Q: The target is a phasin domain-containing protein from a Deltaproteobacteria bacterium, possibly just one domain of it.

Its sequence is: MFAEFNNVAKEVYNNMYDHGMKSVALMEDSQKQFIALSYKAVAGVEGWNSFVQPMQEAQTQMLDMSYSAMRTASSQMKAMTDEAVNNFENTVVAAMPKAN

The starting design, a 92-residue minibinder, is: SIIKEILVALKRHLEAMAVESGNEQYRRAAERVLEAAGRANSPEAQDRALEEATGIIDELVRDAGPSPPELAQLAEQKFRLALIRAARAAMR

Computed backbone of the complex, before any changes:
């Protein structure tokens, strides 16, 4: 009963993390595509390239930094949760009678 | 057209925001943006679609309760749409 519930809870948690990381990747890809298309759409305006191109480069660099930081924070939180779950499991297993 | 591609990219960004936040208002907004993209078949319809998309983002800022990171993303989306609209006006 407890082991079955705990295994389901771990599966839900891991699926939520994996789904969350896929949504971050989708968000980054769509935002970068939106920015690239915006630059393409405005590239034909005479006199604009001197400010649009540096602005686009700066924003792309800021986005890369933001998504890298987001992934690092998410990965660290996942690692902390994994360790907490493992410690809890080990405590519960140690308290249980030996059985299959 | 480039305008349809831009609106499809915006739709995808809003969908990703919905998945990340769990807030279905972003998904509904993405559907409306895609519908506007589907109508963007002439230069005049493209301008109307860009204006519609801007309004949808304004509604999200007012009504969706966006978190500070979501507000930054909505502000960026709105700024990009404004830049595209200004560029189209300058090229006419």
């Amino acid at each position: 009963m407890f082991a079955e519930f705990n295994n389901v809870a771990k599966e839900v948690y891991n699926n939520m993390y994996d789904h969350g990381m896929k949504s971050v990747a989708l968000m980054e890809d769509s935002q970068k595509q939106f920015i690239a298309l915006s630059y393409k759409a405005v590239a034909g305006v005479e006199g604009w390239n001197s400010f649009v191109q540096p602005m686009q480069e700066a924003q792309t660099q800021m986005l890369d930094m933001s998504y890298s930081a987001m992934r690092t924070a998410s990965s660290q939180m996942k690692a902390m949760t994994d360790e907490a779950v493992n410690n809890f499991e080990n405590t519960v297993v140690a308290a249980m009678p030996k059985a299959n | 057209s480039i305008i349809k591609e831009i609106l499809v990219a915006l739709k995808r960004h809003l969908e990703a925001m919905a998945v990340e936040s769990g807030n279905e208002q972003y998904r509904r907004a993405a559907e409306r943006v895609l519908e506007a993209a589907g109508r963007a078949n002439s230069p005049e319809a493209q301008d109307r679609a860009l204006e519609e998309a801007t309004g949808i983002i304004d509604e999200l800022v007012r009504d969706a309760g966006p978190s500070p990171p979501e507000l930054a993303q909505l502000a960026e989306q709105k700024f990009r749409l404004a830049l595209i609209r200004a560029a189209r006006a300058a090229m006419r």

Where does the binder sit?

A: Its first and fourth helices lie against a helical stretch of the target that includes M27, F34, L37 and S38. The fourth also reaches the target's loop residues V45 and W48, and M55 beyond them. All structures and binding effects described here are computed predictions, not laboratory measurements.

Q: With the starting design as the current lead, what does Q77W do to the binder?

A: Predicted affinity decreases sharply. Q77, on the fourth helix, rests against target F34, and with tryptophan the binder has no reliable placement. The bulky double ring may not fit there.

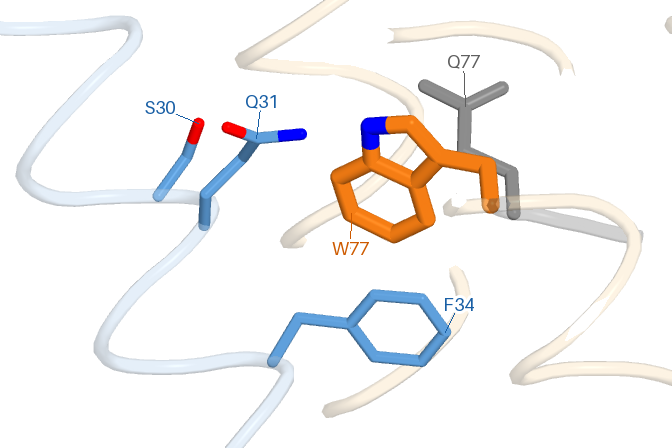
Q77W beside target S30, Q31 and F34, with the old side chain gray, the new one orange and target residues blue. Here and below, any dashes link polar atoms that lie close in one sampled model; the description keeps to bonds found in a majority of the models.

Q: What about E20D, on the first helix?

A: It performs about the same in silico, so E20 stays. Aspartate keeps glutamate's hydrogen bond to target S23 and its contact with M27. The length of the acidic side chain seems to matter little.

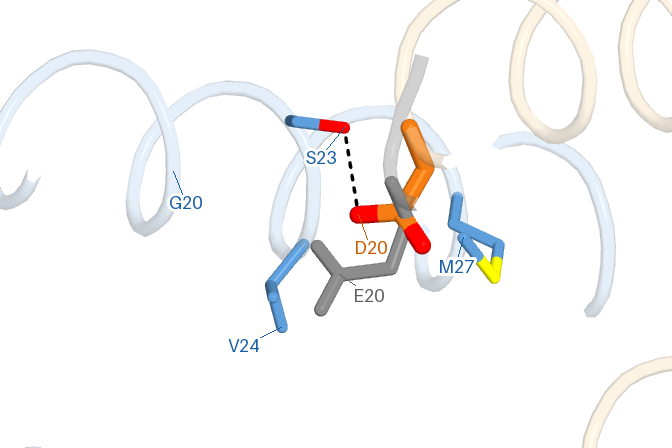
E20D with target G20, S23, V24 and M27.

Q: How does H13N fare?

A: It underperforms in silico. H13, on the first helix, has a backbone hydrogen bond with target S30 and lies against Q31. The asparagine design cannot be placed with confidence, so it is only an inference that the smaller amide fails to replace the ring's packing.

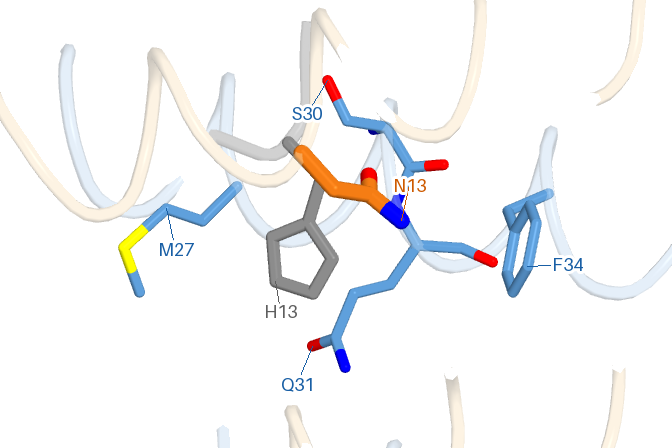
H13N near target M27, S30, Q31 and F34.

Q: And L83F, on the fourth helix?

A: Predicted affinity holds about level, and the change is not kept. Leucine touches target W48, while phenylalanine also reaches Y39, V42 and M55. Elsewhere contacts come and go, with binder I2 leaving target L37. A wider reach at one position need not improve the whole.

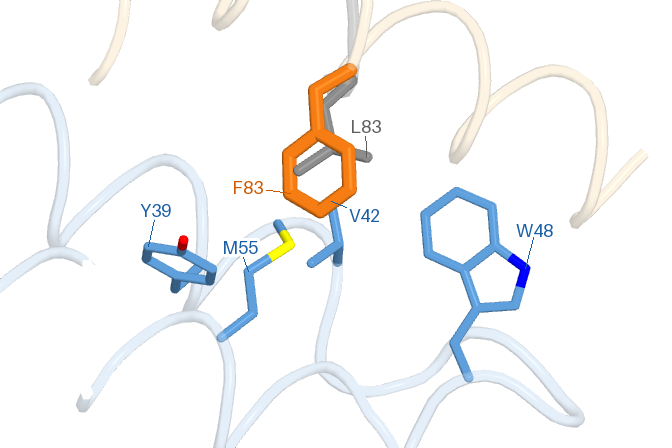
L83F among target Y39, V42, W48 and M55.

Q: What does the same swap do nearby, as L81F?

A: This design roughly matches the current lead in silico and is set aside. Either side chain meets target F34. With the larger ring, binder L10 loses its own contact with F34, and the added bulk brings no evident advantage.

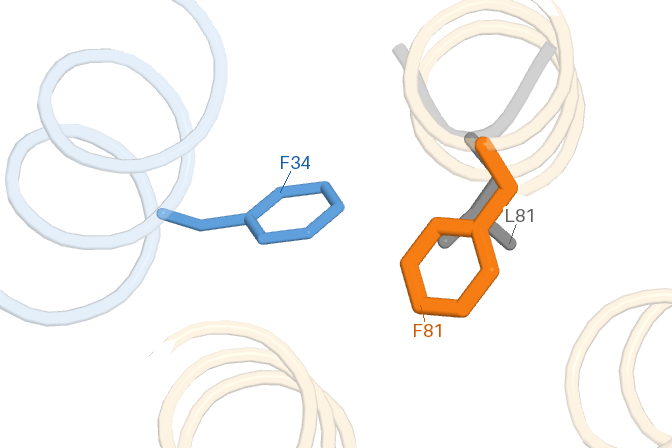
L81F next to target F34.

Q: What happens with E20F?

A: Predicted affinity increases, and this design becomes the current lead. Glutamate's hydrogen bond to target S23 is gone, but the ring keeps the contact with M27 and adds V24 and M70. That largely nonpolar patch probably suits an aromatic ring better than a charged group, which is costly to remove from water.

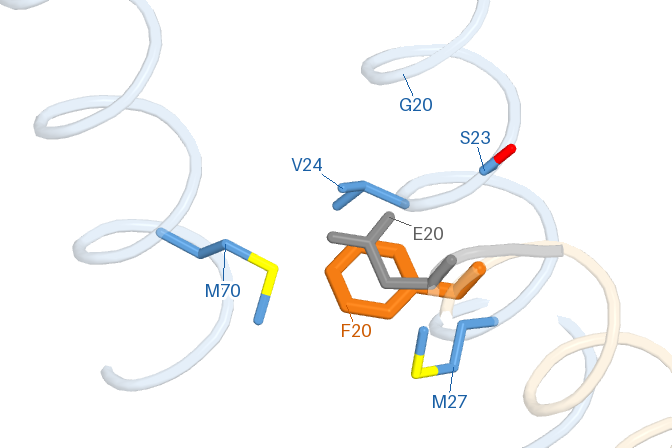
E20F with target G20, S23, V24, M27 and M70.

Q: With F20 in place, how does Q73L compare?

A: It underperforms the current lead in silico. Q73, on the fourth helix, hydrogen-bonds to target Y67, whereas leucine can only lean against it. Nonpolar contact apparently does not make up for that bond.

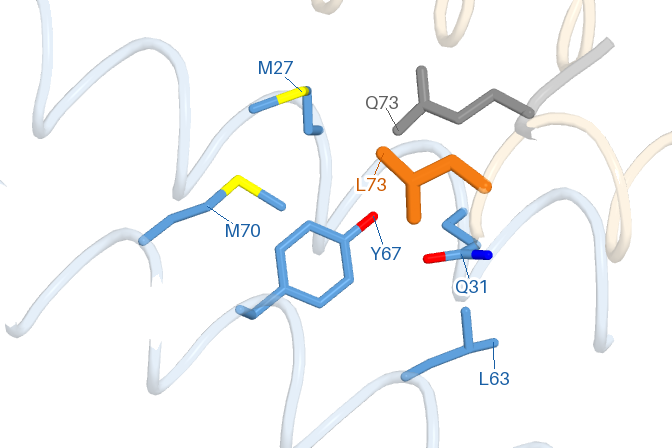
Q73L near target M27, Q31, L63, Y67 and M70.

Q: What comes of A9H, on the first helix?

A: Predicted affinity decreases. Alanine sits against target Q33 and F34, and histidine extends to L37 as well. Meanwhile binder E5 loses contact with L37, and binder R80 with target S38. The larger residue may disturb a close fit between the helices.

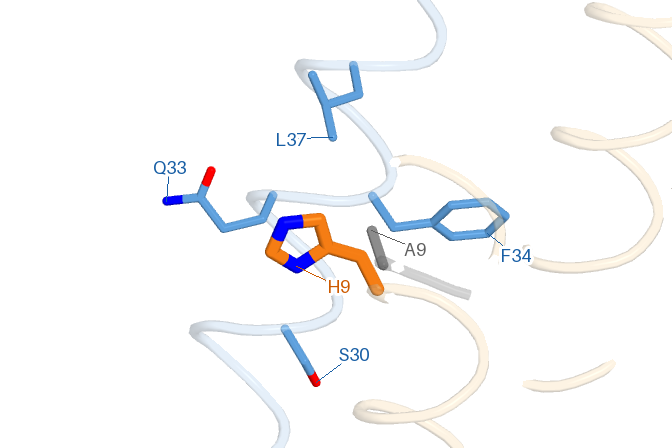
A9H beside target S30, Q33, F34 and L37.

Q: And I84S, on the fourth helix?

A: In silico, it underperforms. Isoleucine nestles against target S38, while serine only grazes S38, A41 and V42, and binder L81 loses touch with target F34. A small polar side chain probably leaves this space underfilled.

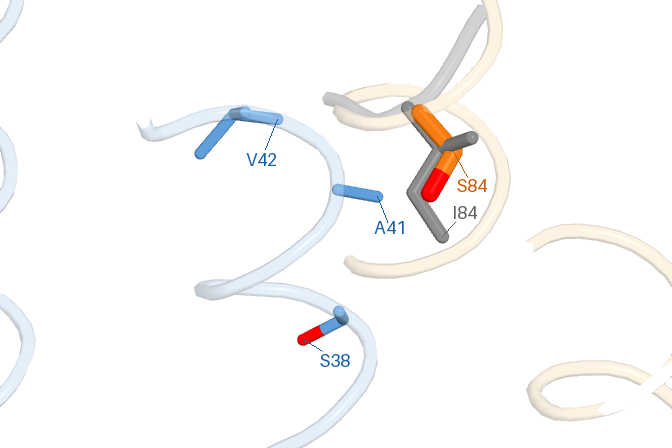
I84S facing target S38, A41 and V42.

Q: What about I57L, on the third helix?

A: Predicted affinity is essentially unchanged, and I57 stays. Neither residue makes lasting contact with the target, and the two are alike in size and chemistry, which fits a neutral result.

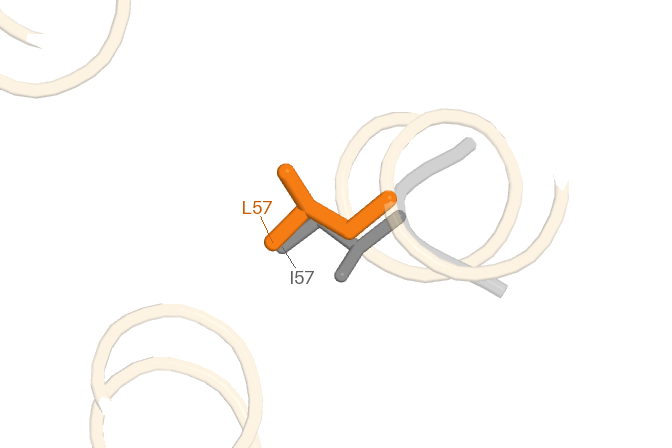
I57L, with no target residue close enough to be drawn.

Q: How does F20Y do?

A: It is on a par with the current lead in silico, so F20 remains. Tyrosine keeps the contacts with target V24, M27 and M70 and also touches S23. The ring they share seems to be what counts.

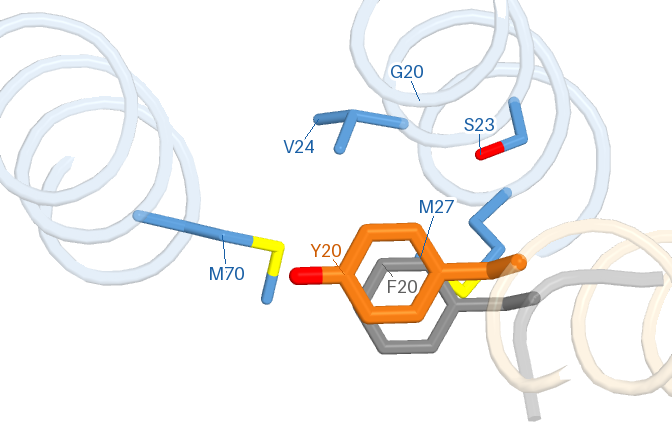
F20Y with target G20, S23, V24, M27 and M70.

Q: What is the effect of R12Q, on the first helix?

A: Predicted affinity barely moves, and the change is left out. Arginine hydrogen-bonds to target Q33, while glutamine only brushes S30 and Q33. That particular bond appears to be dispensable.

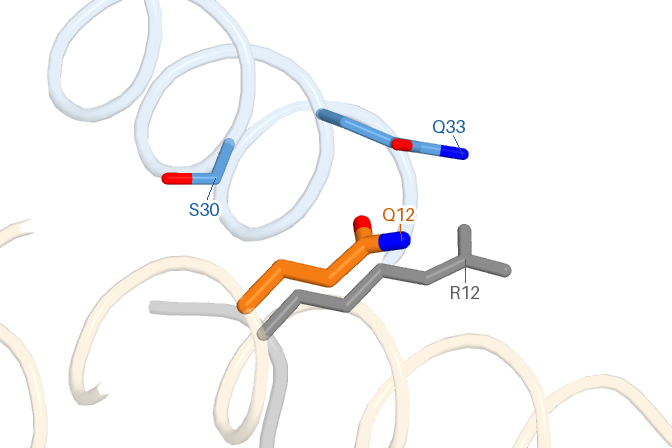
R12Q near target S30 and Q33.

Q: What does I84K do?

A: It underperforms by a wide margin in silico. Isoleucine rests on target S38, but the lysine design yields no dependable arrangement from which to read contacts. A long, charged side chain is likely hard to bury beside the target's nonpolar A41 and V42.

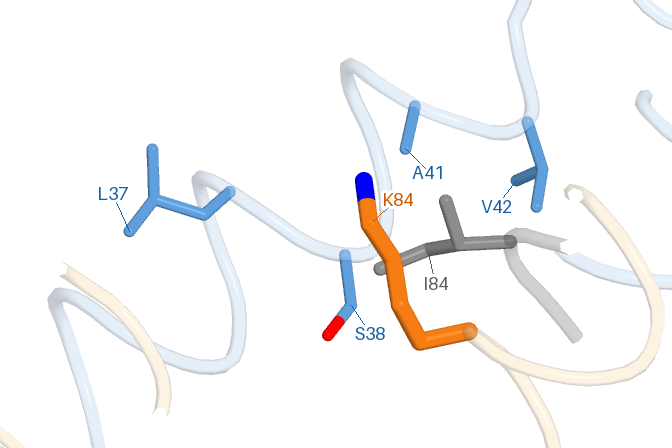
I84K beside target L37, S38, A41 and V42.

Q: And L83R?

A: Predicted affinity decreases steeply. In the current lead, leucine lies against target V42 and W48; with arginine, the binder's position becomes uncertain. Since phenylalanine is tolerated here, charge is a likelier cause than size alone.

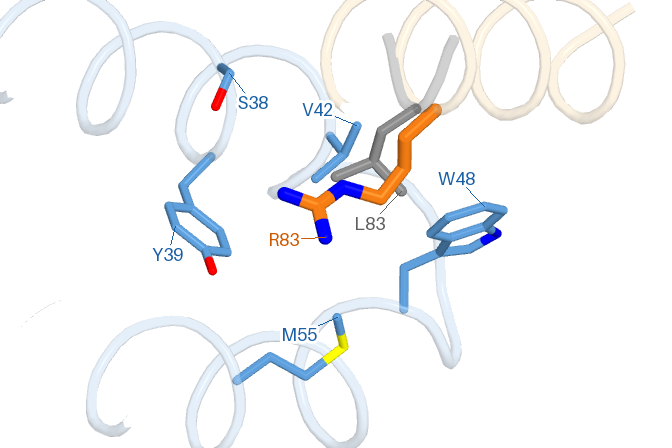
L83R among target S38, Y39, V42, W48 and M55.

Q: How does I6V, on the first helix, compare?

A: It outperforms the current lead in silico and is carried forward with E20F. Valine touches the same target residues as isoleucine, F34 and L37. Binder I84 gains contact with target A41, while binder L81 loses F34. A smaller side chain may let the helices settle differently, though the contacts do not clearly explain the gain.

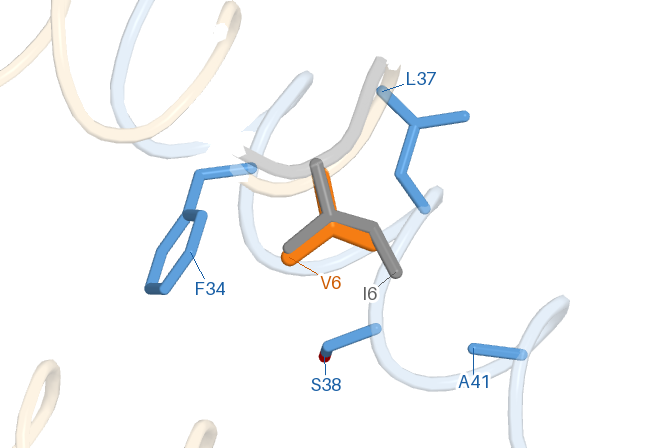
I6V with target F34, L37, S38 and A41.

Q: What does F20Y do alongside V6?

A: Predicted affinity stays about the same, and F20 is retained. Both rings meet target S23, V24 and M27, and tyrosine adds M70. Binder Q73 gains a hydrogen bond to target Y67 as binder E76 loses one to target Q31, perhaps an even trade.

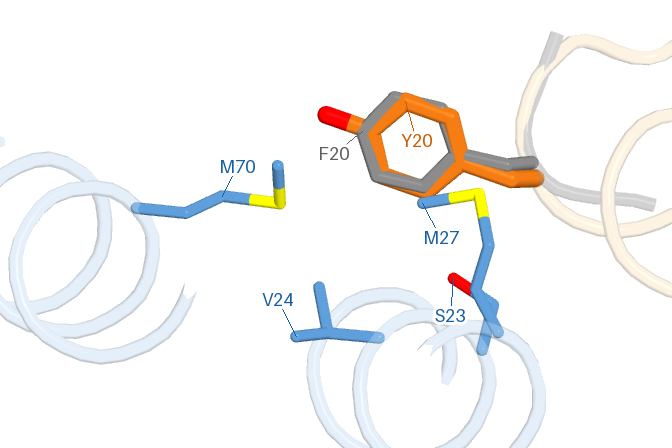
F20Y near target S23, V24, M27 and M70.

Q: What about R80L, on the fourth helix?

A: Predicted affinity increases, making this the current lead. Arginine lies against target F34, S38 and Y39 and hydrogen-bonds to Y39 and Q59. Leucine gives up those bonds, keeps the packing and adds I35. Nearby, binder L83 gains target Y39 and binder I84 gains target V42, while binder H13 forms a hydrogen bond to target S30. A compact, uncharged side chain probably fits this mostly hydrophobic surface better.

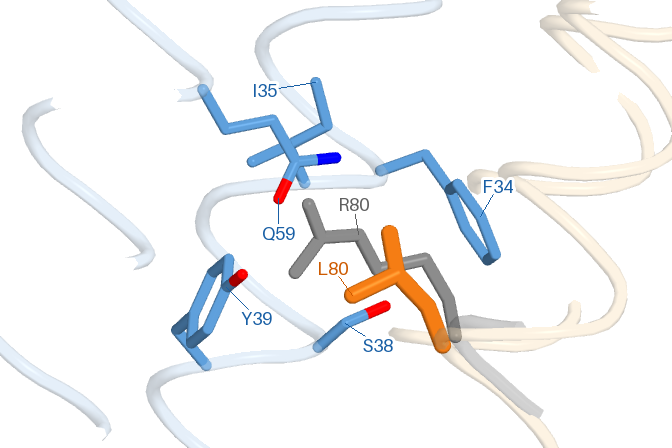
R80L among target F34, I35, S38, Y39 and Q59.

Q: How does H13Y fare on that design?

A: It underperforms in silico. Histidine contacts target S30 and Q31, with a hydrogen bond to S30. Tyrosine lies against M27 and Q31, and its bond with S30 involves the backbone. Other contacts appear along the first helix, but binder F20 loses target S23 and binder E76 loses its hydrogen bond to target Q59. The larger ring may upset a polar arrangement that histidine fits.

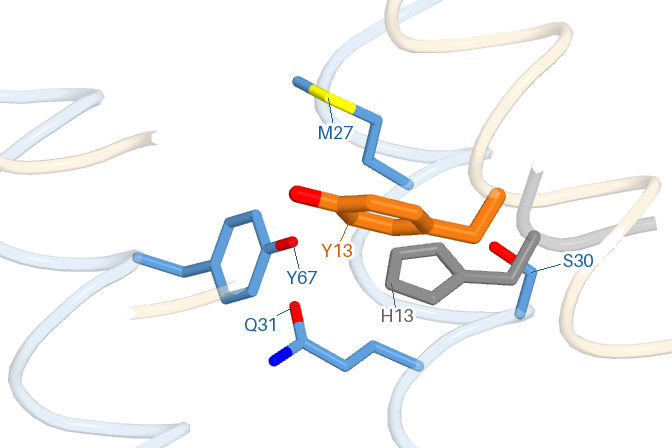
H13Y beside target M27, S30, Q31 and Y67.

Q: And F20Y with both V6 and L80 present?

A: The two designs are comparable in silico, so F20 stays. Phenylalanine touches target S23, V24 and M27, and tyrosine keeps V24 and M27. Again the hydroxyl offers no apparent benefit.

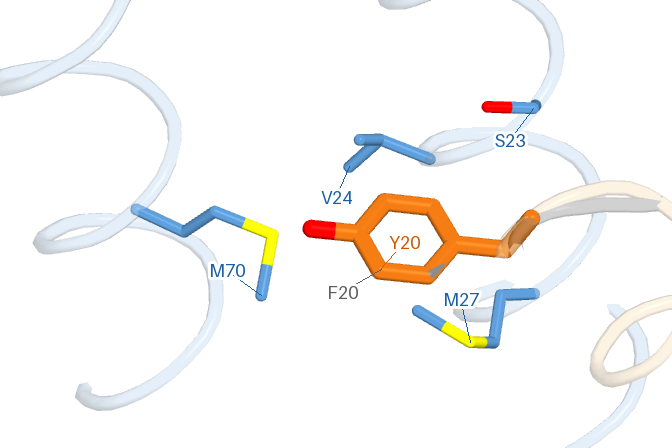
F20Y with target S23, V24, M27 and M70.

Q: Which design ranks highest overall?

A: The one carrying I6V/E20F/R80L. It far outperforms the starting design in silico, and its interface is predicted with confidence.

Its sequence is: SIIKEVLVALKRHLEAMAVFSGNEQYRRAAERVLEAAGRANSPEAQDRALEEATGIIDELVRDAGPSPPELAQLAEQKFLLALIRAARAAMR

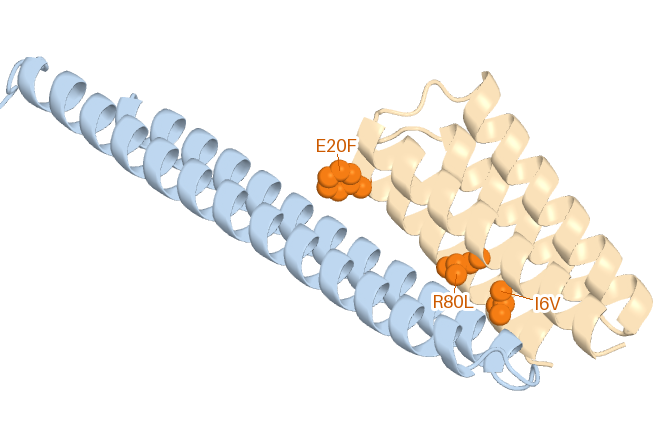
The whole final complex, with the target pale blue, the binder pale orange and the side chains of I6V/E20F/R80L as orange spheres.

Q: What does this target want from a binder?

A: The predictions favor a mostly nonpolar face formed by two helices, with side chains sized to fit. On the first helix, binder V6, A9 and L10 gather around target F34, with valine preferred to isoleucine at 6 and alanine to histidine at 9. Binder position 20 favors an aromatic ring over an acid against target V24 and M27, and phenylalanine and tyrosine serve about equally.

On the fourth helix, the predictions favor hydrophobic residues at binder positions 80, 83 and 84. L80 covers target F34, I35, S38 and Y39; L83 meets Y39, V42 and W48; and I84 fills the space by S38, A41 and V42. Some polar residues are worth keeping too: binder H13 by target S30 and Q31, binder Q73, which hydrogen-bonds to target Q31 in the final design, and binder Q77 against target F34.

The changes most strongly disfavored in silico are a positive charge at binder position 83 or 84 and tryptophan at 77. Serine at 84, leucine at 73, histidine at 9, and asparagine or tyrosine at 13 also lower predicted affinity. Extra contacts alone are a poor guide, and the predictions favor matching each side chain's size and polarity to the surface it faces.